Design review of an antibody Fv against a bacterial multi-ubiquitin domain-containing protein

The target was a bacterial multi-ubiquitin domain-containing protein, or possibly one domain of it, with this sequence: MTSRDADKGFDIIVNGTNHSVPNDEVSFDQVVDIAYPSGGRGPLITYTVDFYNGAGRPPEGKLTKDQKAKIKDGTVFNVTRTDRS

The site was a patch of strands and adjoining loops that mixed acidic, polar and hydrophobic side chains. Every structure and binding outcome here came from computation, not experiment.

The starting Fv paired these heavy-chain (HC) and light-chain (LC) variable domains: VH: DVQLQESGPSLVKPSQTLSLTCSVTGDSVSSTDWSWIRKFPGNRLEYMGFVYNSGSAEYNPSLKSRISITRDTSKNQYYLDLNSVTTEDTATYYCANGLLRYWGQGTLVTVSA VL: DIVLTQSPATLSVTPGNSVSLSCRASQSISNSLHWYQQKSHESPRLLIKYASTRMSGIPSRFSGSGSGTDFTLSINSVETEDFGMYFCQQSKTKIQTFGGGTKLEIK

Backbone model:
Amino acid sequence: MTSRDADKGFDIIVNGTNHSVPNDEVSFDQVVDIAYPSGGRGPLITYTVDFYNGAGRPPEGKLTKDQKAKIKDGTVFNVTRTDRS
Amino acid sequence: DVQLQESGPSLVKPSQTLSLTCSVTGDSVSSTDWSWIRKFPGNRLEYMGFVYNSGSAEYNPSLKSRISITRDTSKNQYYLDLNSVTTEDTATYYCANGLLRYWGQGTLVTVSA
Amino acid sequence: DIVLTQSPATLSVTPGNSVSLSCRASQSISNSLHWYQQKSHESPRLLIKYASTRMSGIPSRFSGSGSGTDFTLSINSVETEDFGMYFCQQSKTKIQTFGGGTKLEIK
Repeated sequence: MTSRDADKGFDIIVNGTNHSVPNDEVSFDQVVDIAYPSGGRGPLITYTVDFYNGAGRPPEGKLTKDQKAKIKDGTVFNVTRTDRS
Repeated sequence: DVQLQESGPSLVKPSQTLSLTCSVTGDSVSSTDWSWIRKFPGNRLEYMGFVYNSGSAEYNPSLKSRISITRDTSKNQYYLDLNSVTTEDTATYYCANGLLRYWGQGTLVTVSA
Repeated sequence: DIVLTQSPATLSVTPGNSVSLSCRASQSISNSLHWYQQKSHESPRLLIKYASTRMSGIPSRFSGSGSGTDFTLSINSVETEDFGMYFCQQSKTKIQTFGGGTKLEIK
């Protein structure tokens, strides 16, 4: 298998680790799953998502459950998981 | 257009602290993560550590007691301090962004008595 | 923790011939393996990200393949500007690691 031509994906940093995503936007759930692939969901589990160096306006902020962030290479996500069980 | 440039001394005596500066233009040091890498004689590369966009840092365990990576957002710079150097720390030092896409030119630091 | 072993250490080639460079990881890194070129007196340049995705502006004669632990960088019809060092690098961990490099030199 030979290399594909193109920079079709977007390279982001999630909690200090580099990841490639296919689209120029990422959702709250997508980022949470990248950061905590076994973290789960539930009434006692809270995720906080902060982003920086985004491609949208504003280029930084909090990402809430129903939002997507516009991204570019080097967009940073900081994801915090809190479990109160 | 992101550009990085290393600066600092080219010669450091054993047991001293090696201190380097990376000056960043075209991006903010608070917008993403920034790394230090070094290349030894013989062409071996070592990832030394990085500073998060928040200002905290993570370090290669082989260096953990000797290394500090910090930043100054007002000058748009980040820094490497390597304590208690020996001749085995002689290397070309590079700053680079978190994705390792933009690199400085590199600065050779020789540790010699 | 993750060791990348590159072979051969030196590869002598006549321009126009094709070569393959190997990188082996001590444990699976999935596709989180990247290839860099470093020419004399220059900084490293990213050629291939995530095993097989060629960076914009990199000639099509460069290609990458592999997954898991075994990875290959192929250069079809080597040109004189291709001589230099080639490094693999893994990004599965926060503290990343590089292979020992392959020197590509003129025969």

Numbering is sequential along each chain. In the starting model, HC R101 formed salt bridges with target D11 and D73, and LC K49 also paired with D11. HC L99 lay against target D11, I13, N18 and D73, while the backbone of HC G98 hydrogen bonded to target N18. CDR-H1 and CDR-H2 covered target I13, G16, Y52, N53, G74 and N78, and CDR-L2 reached target H19, S20 and the N-terminal segment. Each variant was built on the best design so far, called the template, and compared with it.

LC R54->W, in CDR-L2, ranked better and became the template. The arginine had rested against target D5 and shared a backbone hydrogen bond with target R4, whereas the tryptophan only grazed target R4 and A6. Removing a positive charge near R4 may have helped, but the contacts did not explain the gain.

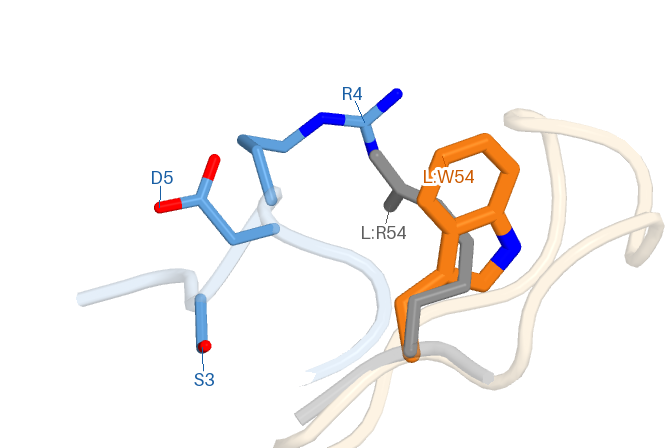
LC R54->W is shown with the old side chain in gray, the new one in orange, and target S3, R4 and D5 in blue. Throughout, dashed lines are the polar contacts of just the one model drawn; some don't hold up in repeat predictions, and the text doesn't count them.

HC S31->K in CDR-H1, with LC K92->N in CDR-L3, ranked lower and was not kept. The new lysine lay against target N53 as the serine had, and the asparagine gave up a faint contact with target T17. Neither small difference clearly accounted for the decline.

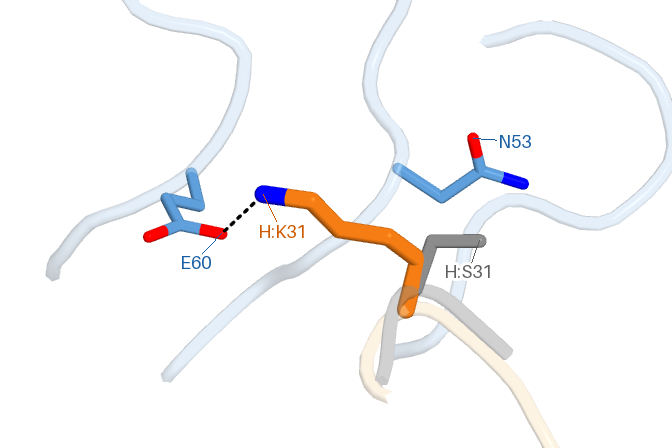
HC S31->K is shown beside target N53 and E60.

LC Y50->R, in CDR-L2, was a far poorer predicted binder. The tyrosine had lain against target H19 and S20 and hydrogen bonded to the H19 backbone. With arginine, the complex could not be modelled reliably. A flat aromatic ring probably suited this stretch of strand better than a flexible, charged chain, despite the acidic residues nearby.

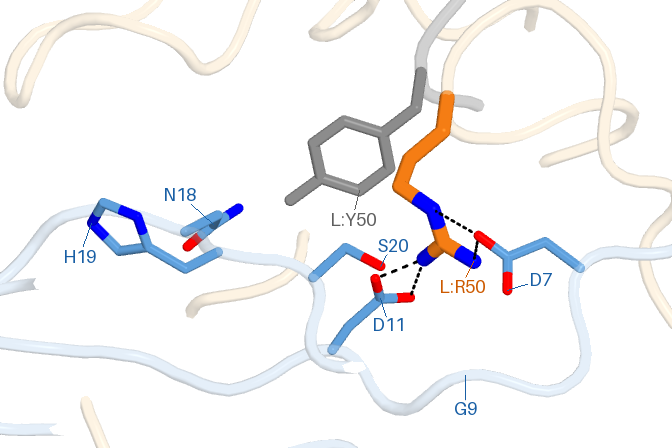
LC Y50->R is shown with target D11, N18, H19 and S20.

The calculation strongly disfavored LC S56->Y in CDR-L2 combined with LC K92->N. The serine had made no lasting contact and the lysine had only brushed target T17, yet the variant had no dependable placement. Such marginal contacts left the large loss unexplained.

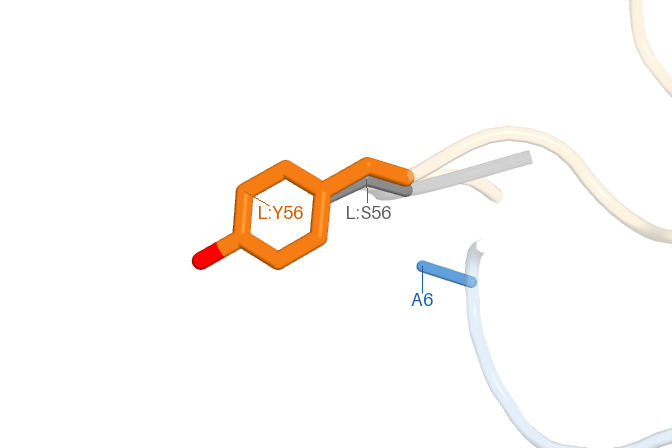
LC S56->Y is overlaid on the template's pose near target A6.

HC L99->P in CDR-H3, together with LC Y50->L, ranked far worse. No trustworthy pose emerged once the leucine against target D11, I13, N18 and D73 and the ring against target H19 and S20 were both gone. Proline restricts the backbone and may have distorted CDR-H3, but either mutation could have been responsible.

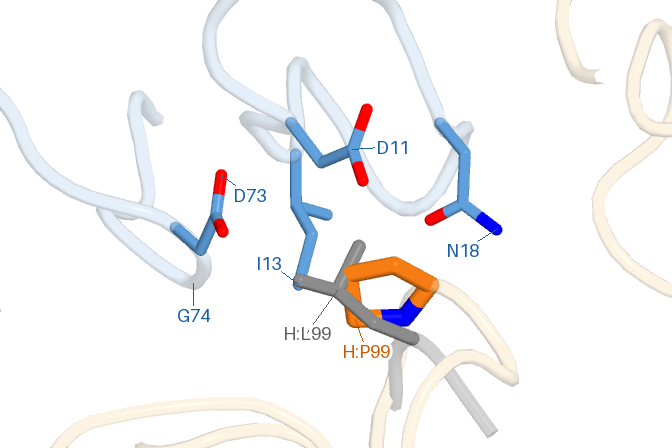
HC L99->P is shown among target D11, I13, N18 and D73.

Pairing LC Y50->S with LC K92->H was predicted to be severely damaging, and the binding mode became uncertain. Serine kept a hydroxyl but lacked the tyrosine's reach toward target H19 and S20. That seemed a likelier cause than replacing a lysine that only skimmed target T17, although the two were not separated.

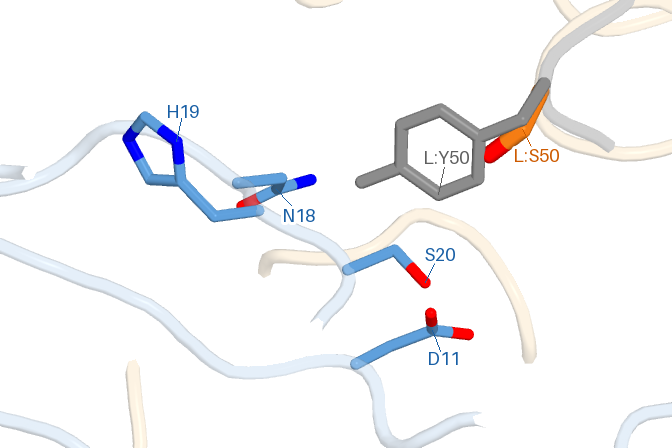
LC Y50->S is overlaid on the template's pose beside target N18, H19 and S20.

A variant carrying HC D33->L in CDR-H1 and LC Y50->S ranked worse. The leucine kept the aspartate's contact with target I13 and added V76, a reasonable hydrophobic match. The serine, however, lost target H19 and S20 and merely grazed D11. Target N18 gained a contact with LC S91 but lost its hydrogen bond to HC G98. Any benefit from the leucine was apparently outweighed.

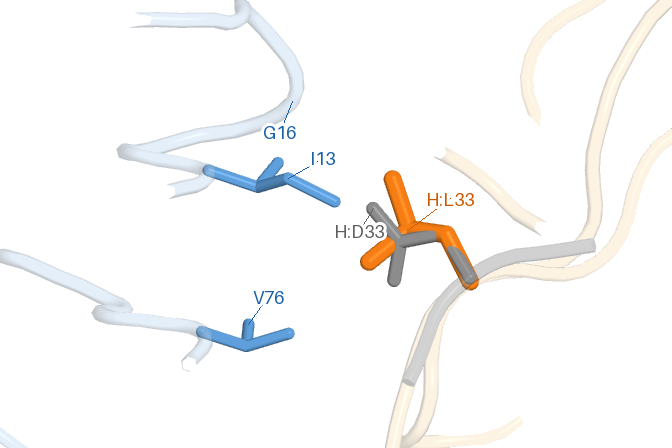
HC D33->L is shown with target I13, G16 and V76.

HC T32->L in CDR-H1, with LC T53->I in CDR-L2, was disfavored by the calculation. Leucine had no hydroxyl to replace the threonine's hydrogen bond to the target G74 backbone, and it leaned on target N53 instead. The isoleucine exchanged faint contacts with target D5, A6 and D7 for a faint one with R4. HC S31, D33 and G98 also lost their contacts, suggesting that the added bulk unsettled the heavy-chain loops.

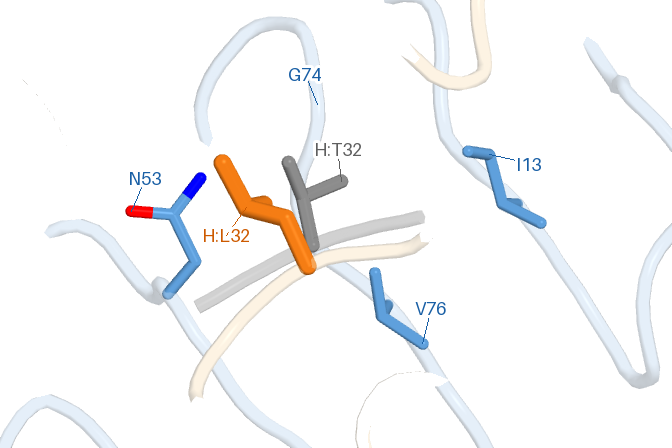
HC T32->L is shown near target N53, G74 and V76.

The CDR-L3 mutations LC S91->Q and LC K94->Y together ranked far lower. The serine had lightly touched target N18, and the lysine had rested on target T17. In a shifted pose, the glutamine hydrogen bonded to the backbone of target R41 and P43, and the tyrosine to target D29 and R41. These bonds apparently did not compensate for lost heavy-chain contacts with target I13, G16 and N18.

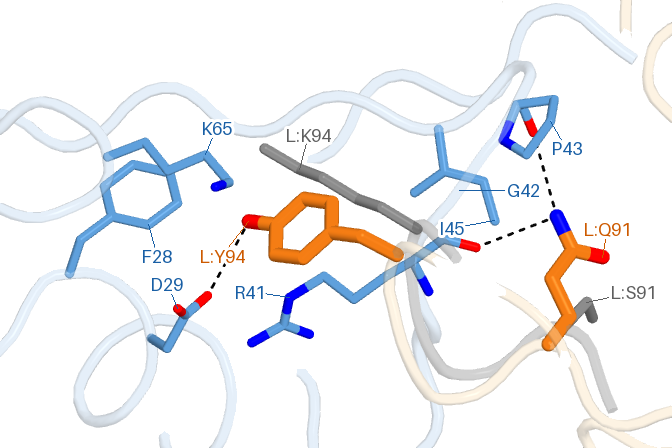
LC S91->Q and LC K94->Y are shown near target D29, R41, P43 and K65, with the template overlaid on the variant's pose.

HC F50->R in CDR-H2, with the framework mutation LC K49->Y, gave a poorer predicted binder. In the template, the phenylalanine covered target G16 and the lysine formed salt bridges with target D7 and D11. The variant docked differently, its arginine just reaching target R41 and its tyrosine target I34. Losing both the ring and the charge pairing plausibly undermined the original arrangement.

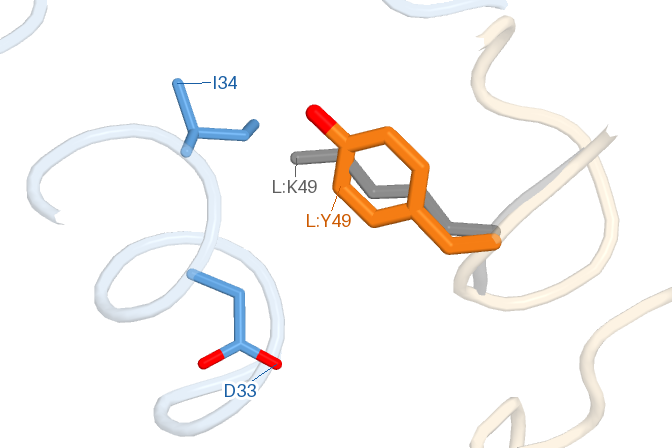
LC K49->Y is shown near target D33 and I34, with the template overlaid on the variant's pose.

HC S31->K with HC T32->P ranked far worse. The serine's contact with target N53 and the threonine's bond to the target G74 backbone gave way to glancing contacts. CDR-L2 gained interactions with target D5 and D7, but HC Y52 left target G16 and HC G98 lost its bond to target N18. Proline may have reshaped CDR-H1, though its effect was not isolated.

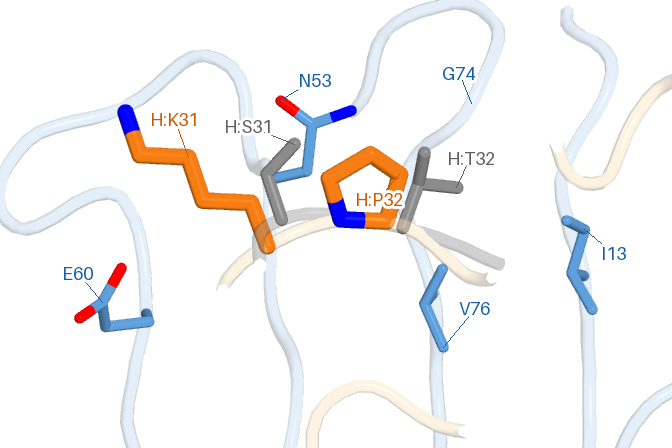
HC S31->K and HC T32->P are shown with target N53, E60, G74 and V76.

HC R101->A, in CDR-H3, was predicted to be highly damaging. Alanine could not supply the arginine's salt bridge to target D11, and the Fv found no convincing position. Because this mutation stood alone, it pointed to that charge pair as an anchor.

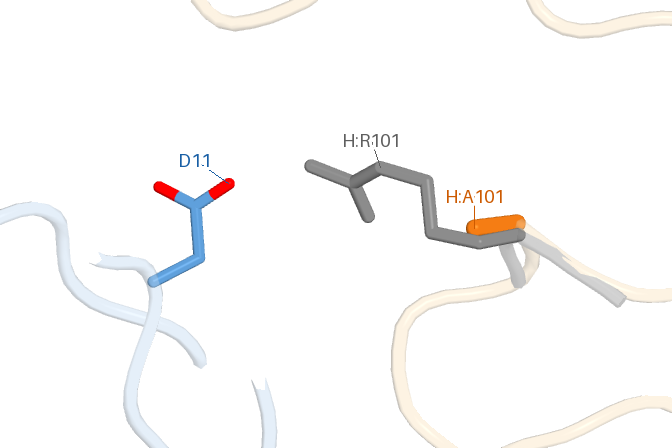
HC R101->A is overlaid on the template's pose beside target D11.

HC D33->E with the CDR-H2 mutation HC Y52->R ranked higher, and both entered the template. Glutamate preserved the contact with target I13. Where the tyrosine had covered target G16, the arginine lay along target N15 and hydrogen bonded to N78, so a long hydrogen-bond donor may have suited these asparagines. Elsewhere, LC T53 settled against target D7, and LC Y50 lost its bond to the target H19 backbone. The gain could be credited only to the pair.

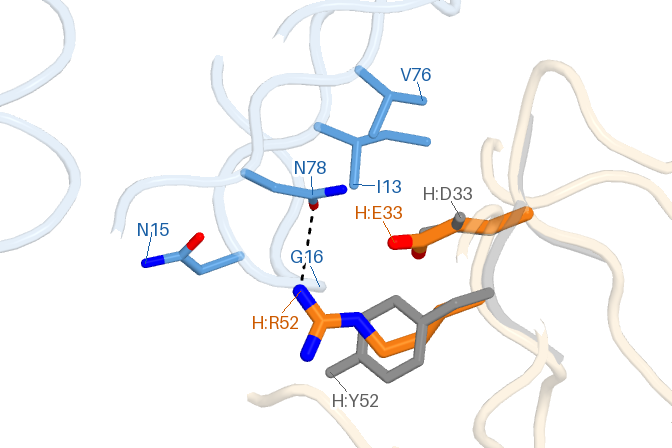
HC D33->E and HC Y52->R are shown with target I13, N15, G16 and N78.

HC F50->L with LC K49->R was strongly disfavored. Leucine did not maintain the ring's contact with target G16. Arginine kept the salt bridge to target D11 and bonded to the G9 backbone, but lost the bridge to D7. LC Y50 regained its bond to target H19, and LC K94 moved from target T17 to the N15 backbone. Both mutations conserved chemical class, so shape probably mattered at one or both positions.

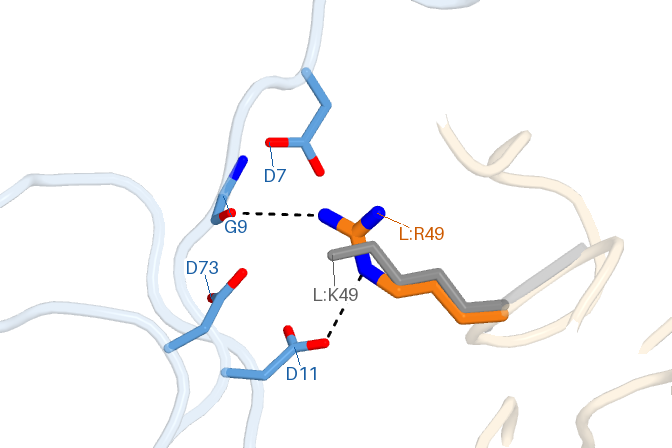
LC K49->R is shown among target D7, G9, D11 and D73.

On its own, LC K94->T ranked lower. The threonine sat against target G16 instead of T17, while HC F50 lost G16, and hydrogen bonds from HC N53 to target N78 and HC G98 to target N18 disappeared. Despite added contacts from LC Y50 and S91, this light-chain mutation seemed to disturb the seating of the heavy chain.

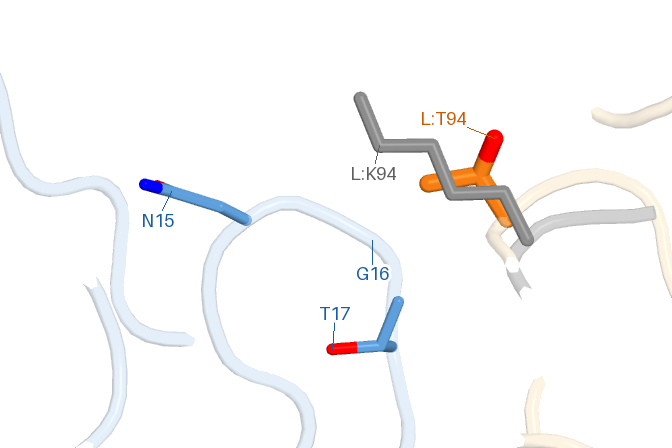
LC K94->T is shown beside target N15, G16 and T17.

HC L99->A was a much poorer predicted binder. The leucine had nestled among target D11, I13, N18, D73 and G74, and no reliable complex was obtained without it. A methyl group was presumably too small to fill that space.

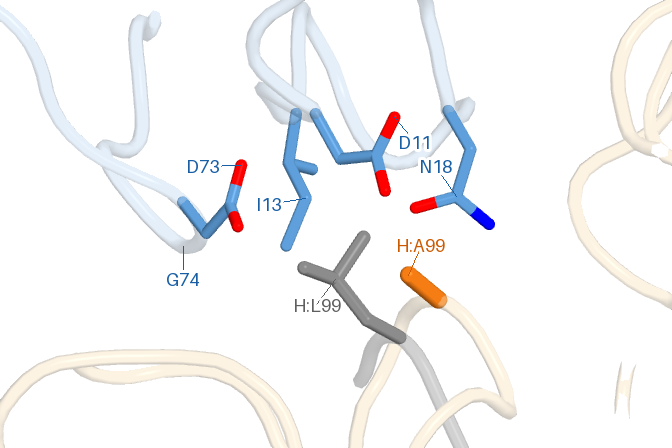
HC L99->A is shown among target D11, I13, N18, D73 and G74.

HC S31->H with the CDR-H3 mutation HC G98->A was predicted to be advantageous, and both were kept. In this template the serine only brushed target Y52, N53 and V76, whereas histidine sat against N53. Alanine retained the backbone bond to target N18, although HC L99 lost target I13 and LC K94 lost target T17. Fuller contact from the ring or a stiffer CDR-H3 could have produced the gain.

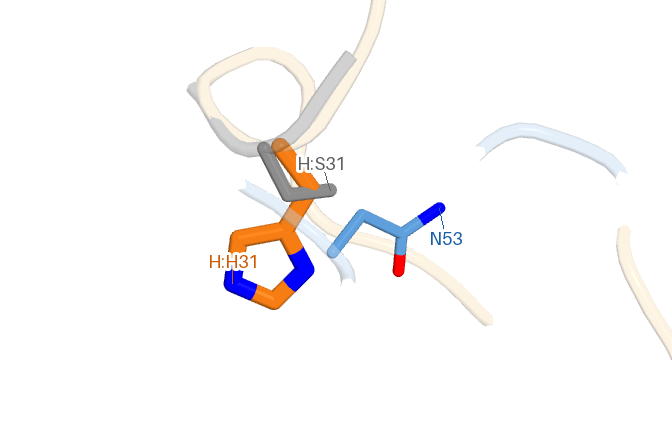
HC S31->H is shown beside target N53.

The best design overall combined HC S31->H, D33->E, Y52->R and G98->A with LC R54->W. It ranked far better than the start and had a confidently predicted interface, in which LC W54 lay against target R4. Its sequence was: VH: DVQLQESGPSLVKPSQTLSLTCSVTGDSVSHTEWSWIRKFPGNRLEYMGFVRNSGSAEYNPSLKSRISITRDTSKNQYYLDLNSVTTEDTATYYCANALLRYWGQGTLVTVSA VL: DIVLTQSPATLSVTPGNSVSLSCRASQSISNSLHWYQQKSHESPRLLIKYASTWMSGIPSRFSGSGSGTDFTLSINSVETEDFGMYFCQQSKTKIQTFGGGTKLEIK

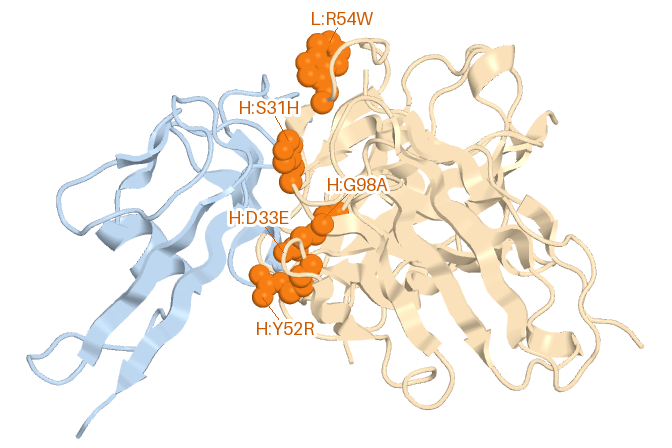
The final complex is shown with the target in pale blue, the binder in pale orange and the mutated side chains as orange spheres.

The predictions favored positive charge at the target's acidic patch, with HC R101 facing D11 and D73 and LC K49 facing D7 and D11. They also favored leucine at HC 99, tyrosine at LC 50 beside target S20, and lysine over threonine at LC 94. Support for LC K49, an aromatic HC F50 over target G16 and a hydroxyl-bearing HC T32 near target G74 was less direct, since these changed only in pairs. Tryptophan was preferred at LC 54, as were HC E33 with R52 and HC H31 with A98. The calculation argued against trimming HC L99 or R101, replacing LC Y50, or losing the HC 98 backbone bond to target N18. Variants that introduced a proline or moved the pose also ranked lower, even where they made new contacts.